Interviewer: Which surface of the target, a DUF4375 domain-containing protein, does this minibinder cover?

Designer: A mostly helical face, where phenylalanines and other nonpolar residues lie among arginines, glutamates and asparagines. The structures and outcomes we discuss are all computed, with no measured affinity behind them.

Interviewer: The target sequence is: MPKKATTTDAELILKLYDLRRETEMRKARNWWGNEFWPQSADDLIRIATSFGSQENAWLRQVAGYWDMAASLVLRGALSEELFLEPGNSGELFFTFAKVEPYVQEFREKMQSPEAFVNIERLVTKTEQTRERFARMKERIAAFQKRRADVAKAS

The starting binder, our first template, is: MNNEEKVQDYREFVDLILNISPTLKVAQFLAAELKKFIKELKNEELEKIAEKYISKYEEELKKIKDDEERVDLFMDMFFSLMDKLKKVAKRQQ

Predicted structure:
């Protein structure tokens, strides 16, 4: 039977929440949500290789944060059921959905086979997470298409 | 998914987006997407409710120039509408 969430799990969730409210992390999250709309693996690679830039630092902070959280869940150090509550992990699904179309090419060109791997493993682990991720991808694709259409018309 | 579940799912998505990126550009995009979502429910009662909320929002929006206030107006309309639609969809079952 799945292990029930404990107060230690709740403390980890609250700590994860606190960590992503840190001032620089909030800027990185806002950038990922508002400004970062990659159209190709090359868009992602350009940022990942712009060493010293703010966007490079923000990319690493967001990706690293969620990959670390996913690894804790996958290793059993954090309750999967509790972490997968929408309020605790919705942003993980959003974060990966933005880059997922490009991640295979990114890994190959950057020779970084482990990039986003824990996030990917978590969102593909069960039928439920795969359905949730599929819905998120549909929302992101529609959002991205609309933004492209508006930019072209301007 | 039934209409109650569709409304809750959409509410959660928009809440997530606005928590990450509460900008005017995003709110404008979500307002356009909302109209498509409402049509996809294929439910005349829900569509009429949404028409009222959206029309009021669009009229009040004409009076506001500040970007942050315009975003707040969208958020107020959207979440009030989603809560209303969820209640009505539940009663229809």
């Amino acid at each position: 039977m799945p292990k029930k969430a404990t107060t230690t799990d709740a403390e980890l969730i609250l700590k994860l929440y606190d960590l992503r409210r840190e001032t620089e992390m909030r800027k990185a999250r806002n950038w990922w949500g508002n400004e970062f709309w990659p159209q190709s693996a090359d868009d992602l690679i350009r940022i990942a290789t712009s060493f010293g830039s703010q966007e490079n630092a923000w990319l690493r902070q967001v990706a690293g944060y969620w990959d670390m959280a996913a690894s804790l869940v996958l290793r059993g150090a954090l309750s999967e059921e509790l972490f997968l509550e929408p309020g605790n992990s919705g942003e993980l699904f959003f974060t990966f959905a933005k880059v997922e179309p490009y991640v295979q090419e990114f890994r190959e060109k950057m020779q970084s086979p482990e990039a986003f791997v824990n996030i990917e493993r978590l969102v593909t682990k069960t039928e439920q997470t795969r359905e949730r991720f599929a819905r998120m991808k549909e929302r992101i694709a529609a959002f991205q298409k609309r933004r492209a259409d508006v930019a072209k018309a301007s | 998914m039934n209409n109650e579940e569709k409304v809750q799912d959409y509410r959660e998505f928009v809440d997530l987006i606005l928590n990450i990126s509460p900008t005017l550009k995003v709110a404008q995009f979500l307002a356009a997407e909302l109209k498509k979502f409402i049509k996809e429910l294929k439910n005349e009662e829900l569509e009429k409710i949404a028409e009222k909320y959206i029309s009021k929002y669009e009229e009040e929006l004409k009076k506001i120039k500040d970007d942050e206030e315009r975003v707040d107006l969208f958020m107020d309309m959207f979440f009030s509408l989603m809560d209303k639609l969820k209640k009505v969809a539940k009663r229809q079952q």

How do they meet?

Designer: On the binder's first helix, Asp9 forms salt bridges with target Arg135 and Arg139, Phe13 lies against target Met136 and Arg139, and Leu16, Ile17 and Ile20 gather around target Phe94. From the second helix, Phe29 and Leu30 reach target Phe143. Each mutant is compared with the template, meaning the best design so far.

Interviewer: What does the binder substitution Ile20→Ser do?

Designer: The modelled interaction gets weaker. Ile20 rests against target Arg29, Glu91 and Phe94, whereas the serine mutant cannot be placed reliably. A small polar side chain probably leaves that patch poorly covered.

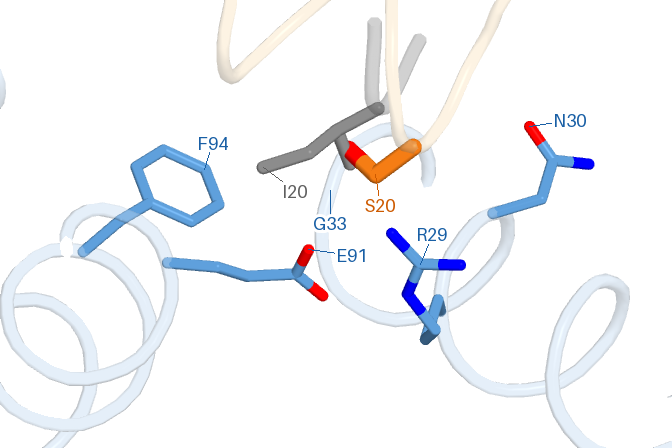
Ile20→Ser is shown near target Arg29, Glu91 and Phe94, with the old side chain gray, the new one orange and target residues blue. Only one of the repeated predictions is pictured each time, with dashes for its possible hydrogen bonds; the description keeps to bonds found in a majority of the models.

Interviewer: And Asp9→Val with Lys25→Arg?

Designer: That pair is computed to be unfavorable, and its binding geometry is uncertain. Valine cannot replace the salt bridges from Asp9 to target Arg135 and Arg139. Binder Lys25, on the second helix, has no stable partner, so the lost charge is the likelier cause, though neither substitution is isolated.

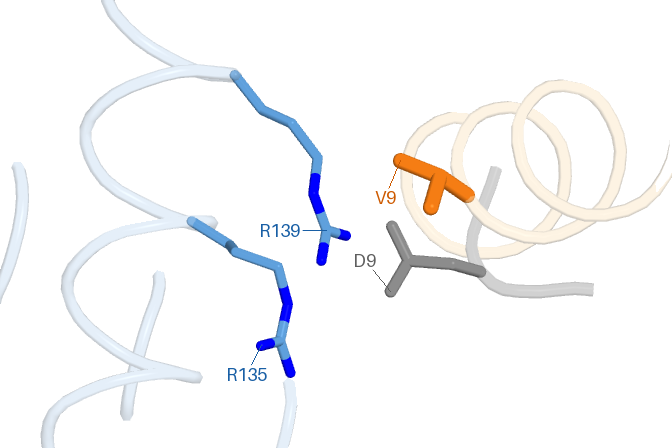
Asp9→Val is shown with target Arg135 and Arg139.

Interviewer: How about Phe13→Met with Leu16→Gln?

Designer: Predicted affinity falls, and no clear arrangement emerges. In the template, Phe13 touches target Met136 and Arg139, while Leu16 covers target Gly90, Glu91 and Phe94. Removing the ring or putting a polar amide in place of leucine could each loosen this packing.

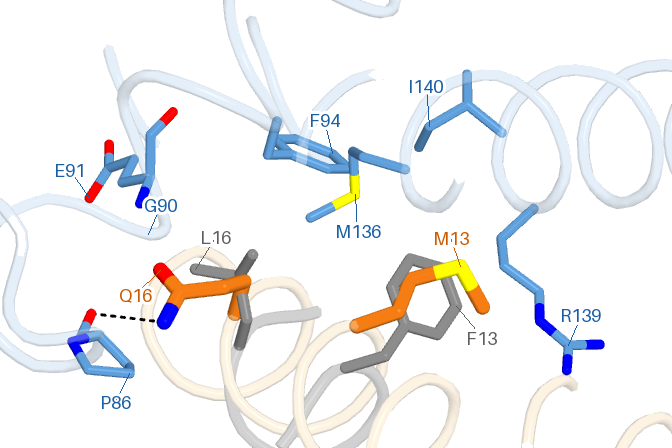
Phe13→Met and Leu16→Gln appear among target Gly90, Glu91, Phe94, Met136 and Arg139.

Interviewer: What happens with Ile20→Lys?

Designer: It is predicted to bind worse. Lysine might seem a partner for target Glu91, but there is no dependable structure to support that pairing. Its charge may be costly beside target Phe94 and Arg29, where isoleucine offers only hydrocarbon.

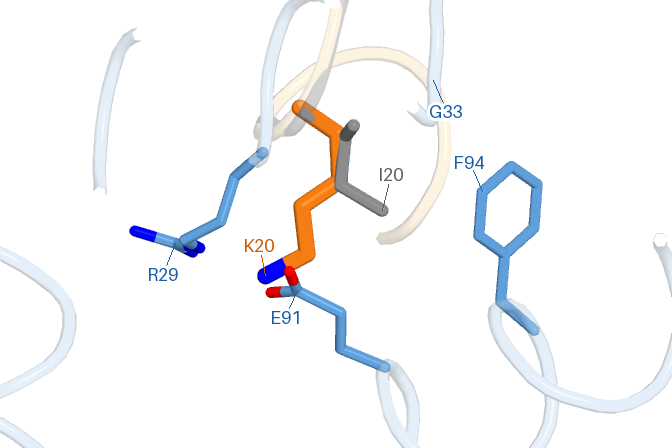
Ile20→Lys is overlaid on the template's pose beside target Arg29, Glu91 and Phe94.

Interviewer: And Tyr10→Phe together with Ile20→Arg?

Designer: The calculation disfavors this mutant and leaves its position unresolved. Binder Tyr10, on the first helix, has no persistent target contact at this stage. I therefore suspect the arginine, which brings a bulky charged group to the patch isoleucine covers, but the pair cannot settle that.

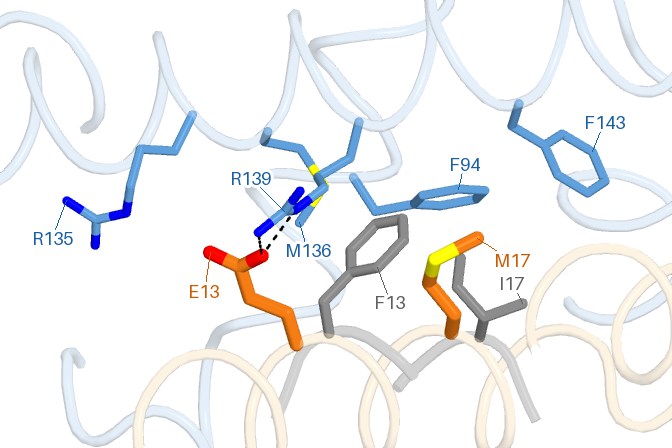
Phe13→Glu and Ile17→Met are drawn with target Phe94, Met136, Arg139 and Phe143.

Interviewer: Before that pair in the series comes Phe13→Glu with Ile17→Met. How does it fare against the same template?

Designer: Its modelled interaction is weaker, with no trustworthy placement. Glutamate could in principle pair with target Arg139, but it removes the ring lying against target Met136. Methionine also alters the side chain that meets target Phe94, so either substitution may contribute.

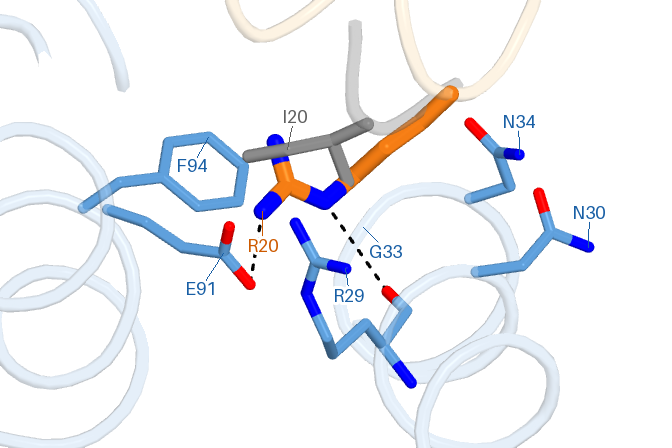
Ile20→Arg is drawn with target Arg29, Asn30, Glu91 and Phe94.

Interviewer: What about Ile20→Met?

Designer: Predicted affinity rises, and this mutant becomes the template. Met20 keeps the contacts with target Glu91 and Phe94, touches Gly33 instead of Arg29, and makes a backbone-to-backbone hydrogen bond with target Asn30. Binder Ile17 also reaches target Phe143, and binder Asn19 hydrogen-bonds to target Arg29. A flexible, unbranched nonpolar chain may let the helix settle more snugly.

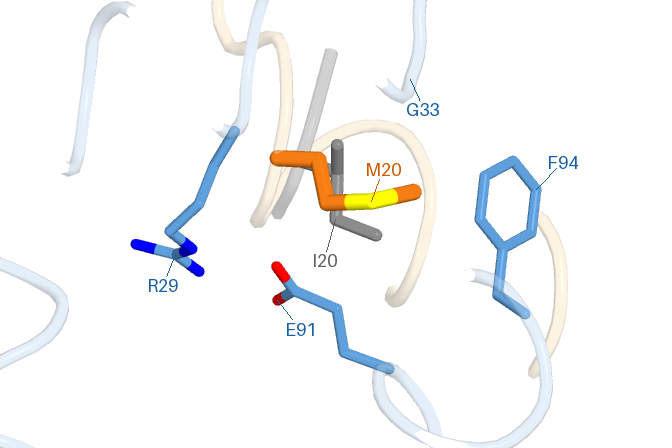
Ile20→Met is shown among target Arg29, Gly33, Glu91 and Phe94.

Interviewer: How does Asp9→Leu with Ser21→Gln fare?

Designer: It is predicted to bind far worse, and no reliable complex results. Leucine cannot pair with target Arg135 and Arg139 as aspartate does. Binder Ser21, in the loop after the first helix, hydrogen-bonds to both the backbone and side chain of target Asn30, and glutamine may be too long for that. Both losses could matter.

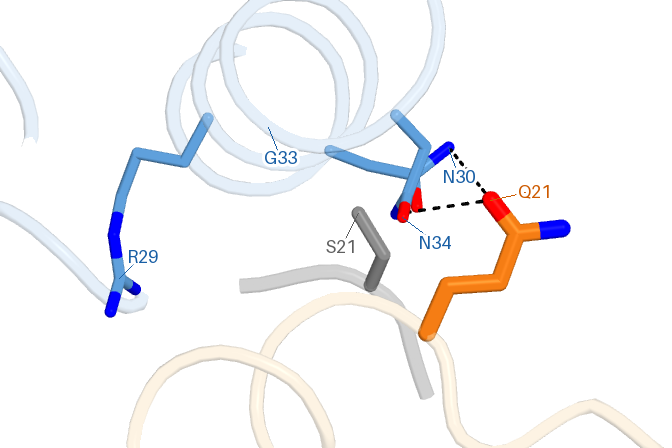
Ser21→Gln appears beside target Arg29, Asn30, Gly33 and Asn34.

Interviewer: And Phe13→Tyr?

Designer: The substitution is computed to be unfavorable. Phe13 now nestles among target Phe94, Met136, Arg139 and Phe143, where an added hydroxyl may lack room or a hydrogen-bond partner. The mutant's placement is too uncertain to tell which.

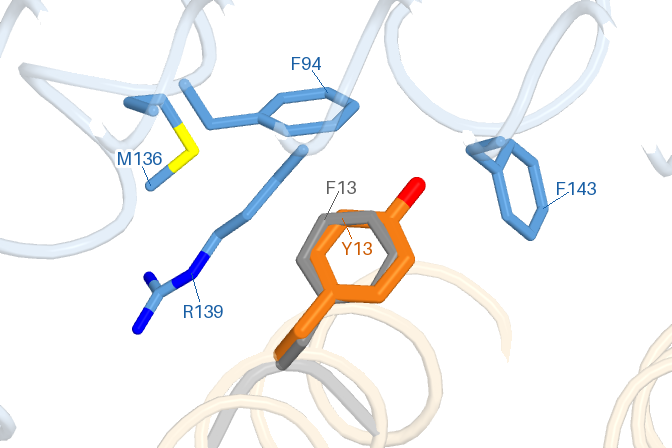
Phe13→Tyr is shown with target Phe94, Met136, Arg139 and Phe143.

Interviewer: What comes of Met1→Tyr with Met20→Glu?

Designer: The modelled interaction weakens, leaving no convincing binding mode. Binder Met1, at the chain's start, leans on target Arg135, while Met20 lies against target Gly33, Glu91 and Phe94. A carboxylate beside another glutamate and an aromatic ring seems poorly suited, although the tyrosine may share the blame.

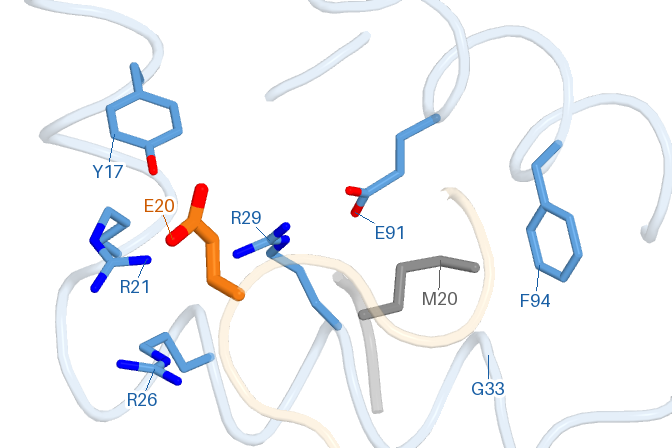
Met20→Glu is overlaid on the template's pose near target Arg29, Gly33, Glu91 and Phe94.

Interviewer: What about Phe29→Asp?

Designer: Predicted affinity rises sharply, so Asp29 joins Met20 in the template. The phenylalanine contacts target Phe143, Arg146, Arg147 and Val150, whereas aspartate only grazes Arg147. Elsewhere, binder Phe13 gains target Ile140 and binder Val26 gains target Asn34, but binder Ile17 loses Phe143 and binder Lys25 comes near the like-charged Arg147. A smaller, negative residue may suit this arginine-rich stretch, though the contacts alone do not explain so large a gain.

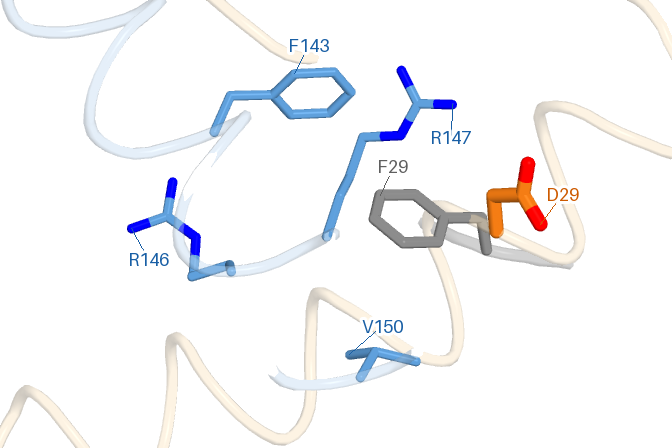
Phe29→Asp is drawn with target Phe143, Arg146, Arg147 and Val150.

Interviewer: And Glu33→Asn with Lys52→Glu?

Designer: The calculation favors them, and both are carried forward. On the second helix, Glu33 lies against target Phe143 and Arg146, forming a salt bridge with the latter. Asn33 keeps that packing and trades the bridge for hydrogen bonds to Arg146 and the Phe143 backbone. Binder Lys36 also gains contact with target Asp149. Position 52, on the binder's third helix, has no lasting target contact in either form.

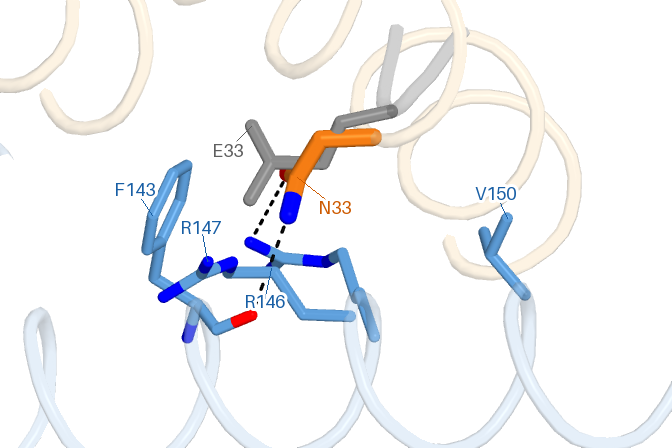
Glu33→Asn appears with target Phe143, Arg146, Arg147 and Val150.

Interviewer: What does the reverse substitution, Asn33→Glu, do alone?

Designer: Predicted affinity drops, so Asn33 stays. The salt bridge to target Arg146 returns and binder Lys25 is no longer close to target Arg147, but the hydrogen bond to the target's Phe143 backbone disappears. Since Glu52 remains, this isolates a benefit of asparagine. The likely reason is that its amide can donate a hydrogen bond to a backbone carbonyl, which a carboxylate cannot.

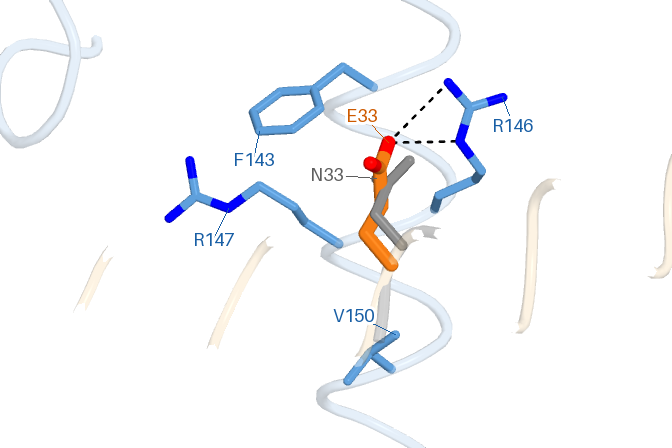
Asn33→Glu is shown beside target Phe143, Arg146, Arg147 and Val150.

Interviewer: How about Phe13→Arg?

Designer: It is strongly disfavored by the calculation, with no credible bound arrangement. The template's ring sits among target Phe94, Met136, Arg139, Ile140 and Phe143. Arginine would presumably push a positive charge into a largely nonpolar pocket, right beside another arginine.

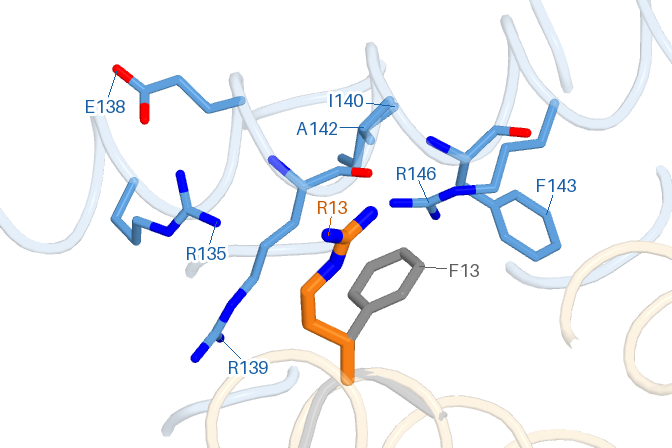
Phe13→Arg is overlaid on the template's pose near target Arg135, Arg139, Ile140 and Phe143.

Interviewer: And Lys36→His with Phe37→Trp?

Designer: Predicted binding is about the same, and the template is kept. Both positions are on the second helix. Histidine touches target Arg146, Asp149 and Val150 as lysine does, and tryptophan meets Arg146 as phenylalanine does, which suggests some tolerance here.

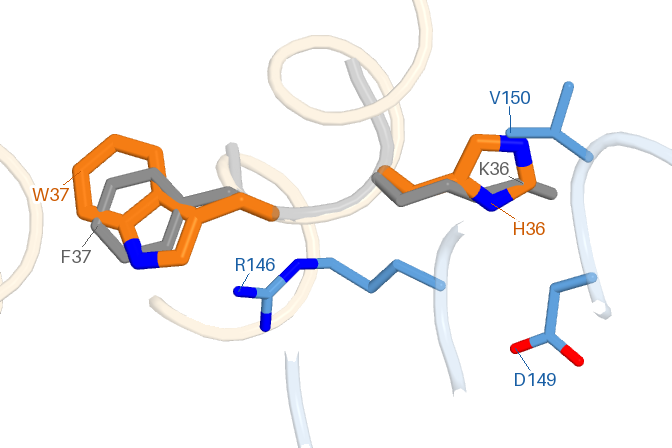
Lys36→His and Phe37→Trp are drawn with target Arg146, Asp149 and Val150.

Interviewer: What about Val26→Thr with Lys36→His?

Designer: The modelled interaction gets stronger, and both enter the template. Threonine, on the second helix, resembles valine in shape and keeps its contact with target Asn34 while adding a hydrogen bond to it. His36 has the same neighbors as lysine. Binder Met20 gains contact with target Arg29 and Trp32 and recovers its backbone hydrogen bond with Asn30. Threonine seems the likelier contributor, but no mutant isolates it.

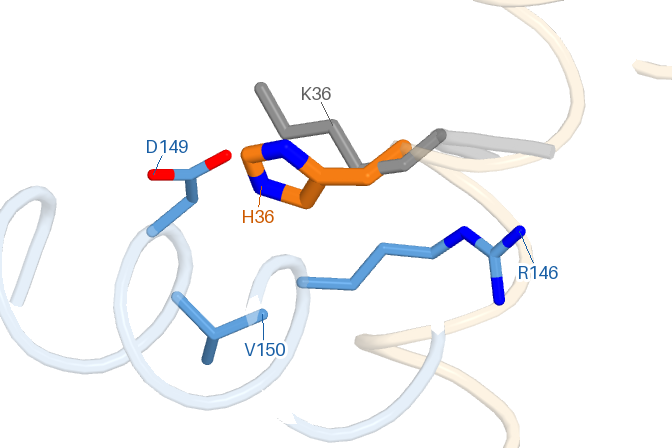
Lys36→His is shown with target Arg146, Asp149 and Val150.

Interviewer: Which design is best overall?

Designer: This one, carrying Ile20→Met, Val26→Thr, Phe29→Asp, Glu33→Asn, Lys36→His and Lys52→Glu. It is predicted to bind far better than the starting binder, and its interface is modelled with confidence.

Its sequence is: MNNEEKVQDYREFVDLILNMSPTLKTAQDLAANLKHFIKELKNEELEKIAEEYISKYEEELKKIKDDEERVDLFMDMFFSLMDKLKKVAKRQQ

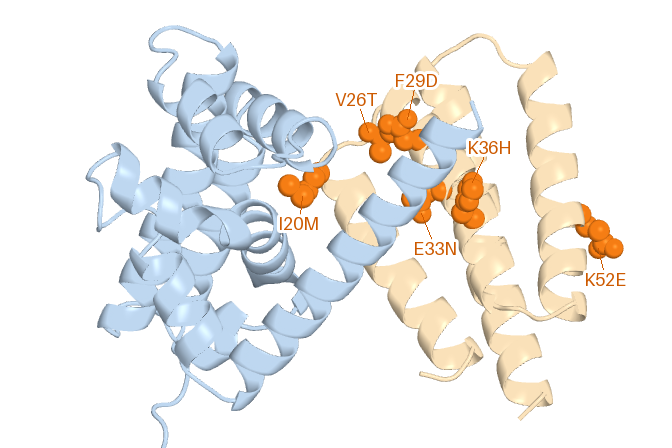
The whole final complex shows the target in pale blue and the binder in pale orange, with side chains that differ from the start as orange spheres.

Interviewer: So what does this target want from a binder?

Designer: The predictions favor a nonpolar face on the first helix, with Phe13, Leu16, Ile17 and Met20 around target Phe94. Phenylalanine is preferred at 13, even over tyrosine, and methionine at 20. Flanking that face, they favor keeping Asp9 against target Arg135 and Arg139 and Ser21 against target Asn30, though that evidence comes from paired substitutions.

On the second helix, they favor short polar side chains: Thr26 and Asp29, both hydrogen-bonded to target Asn34 in the final model, and Asn33, bonded to target Arg146 and the Phe143 backbone. Binder positions 36 and 37 look more permissive. The calculations argue against polar or charged residues at 13 and 20, phenylalanine at 29, and glutamate at 33, despite the salt bridge it offers.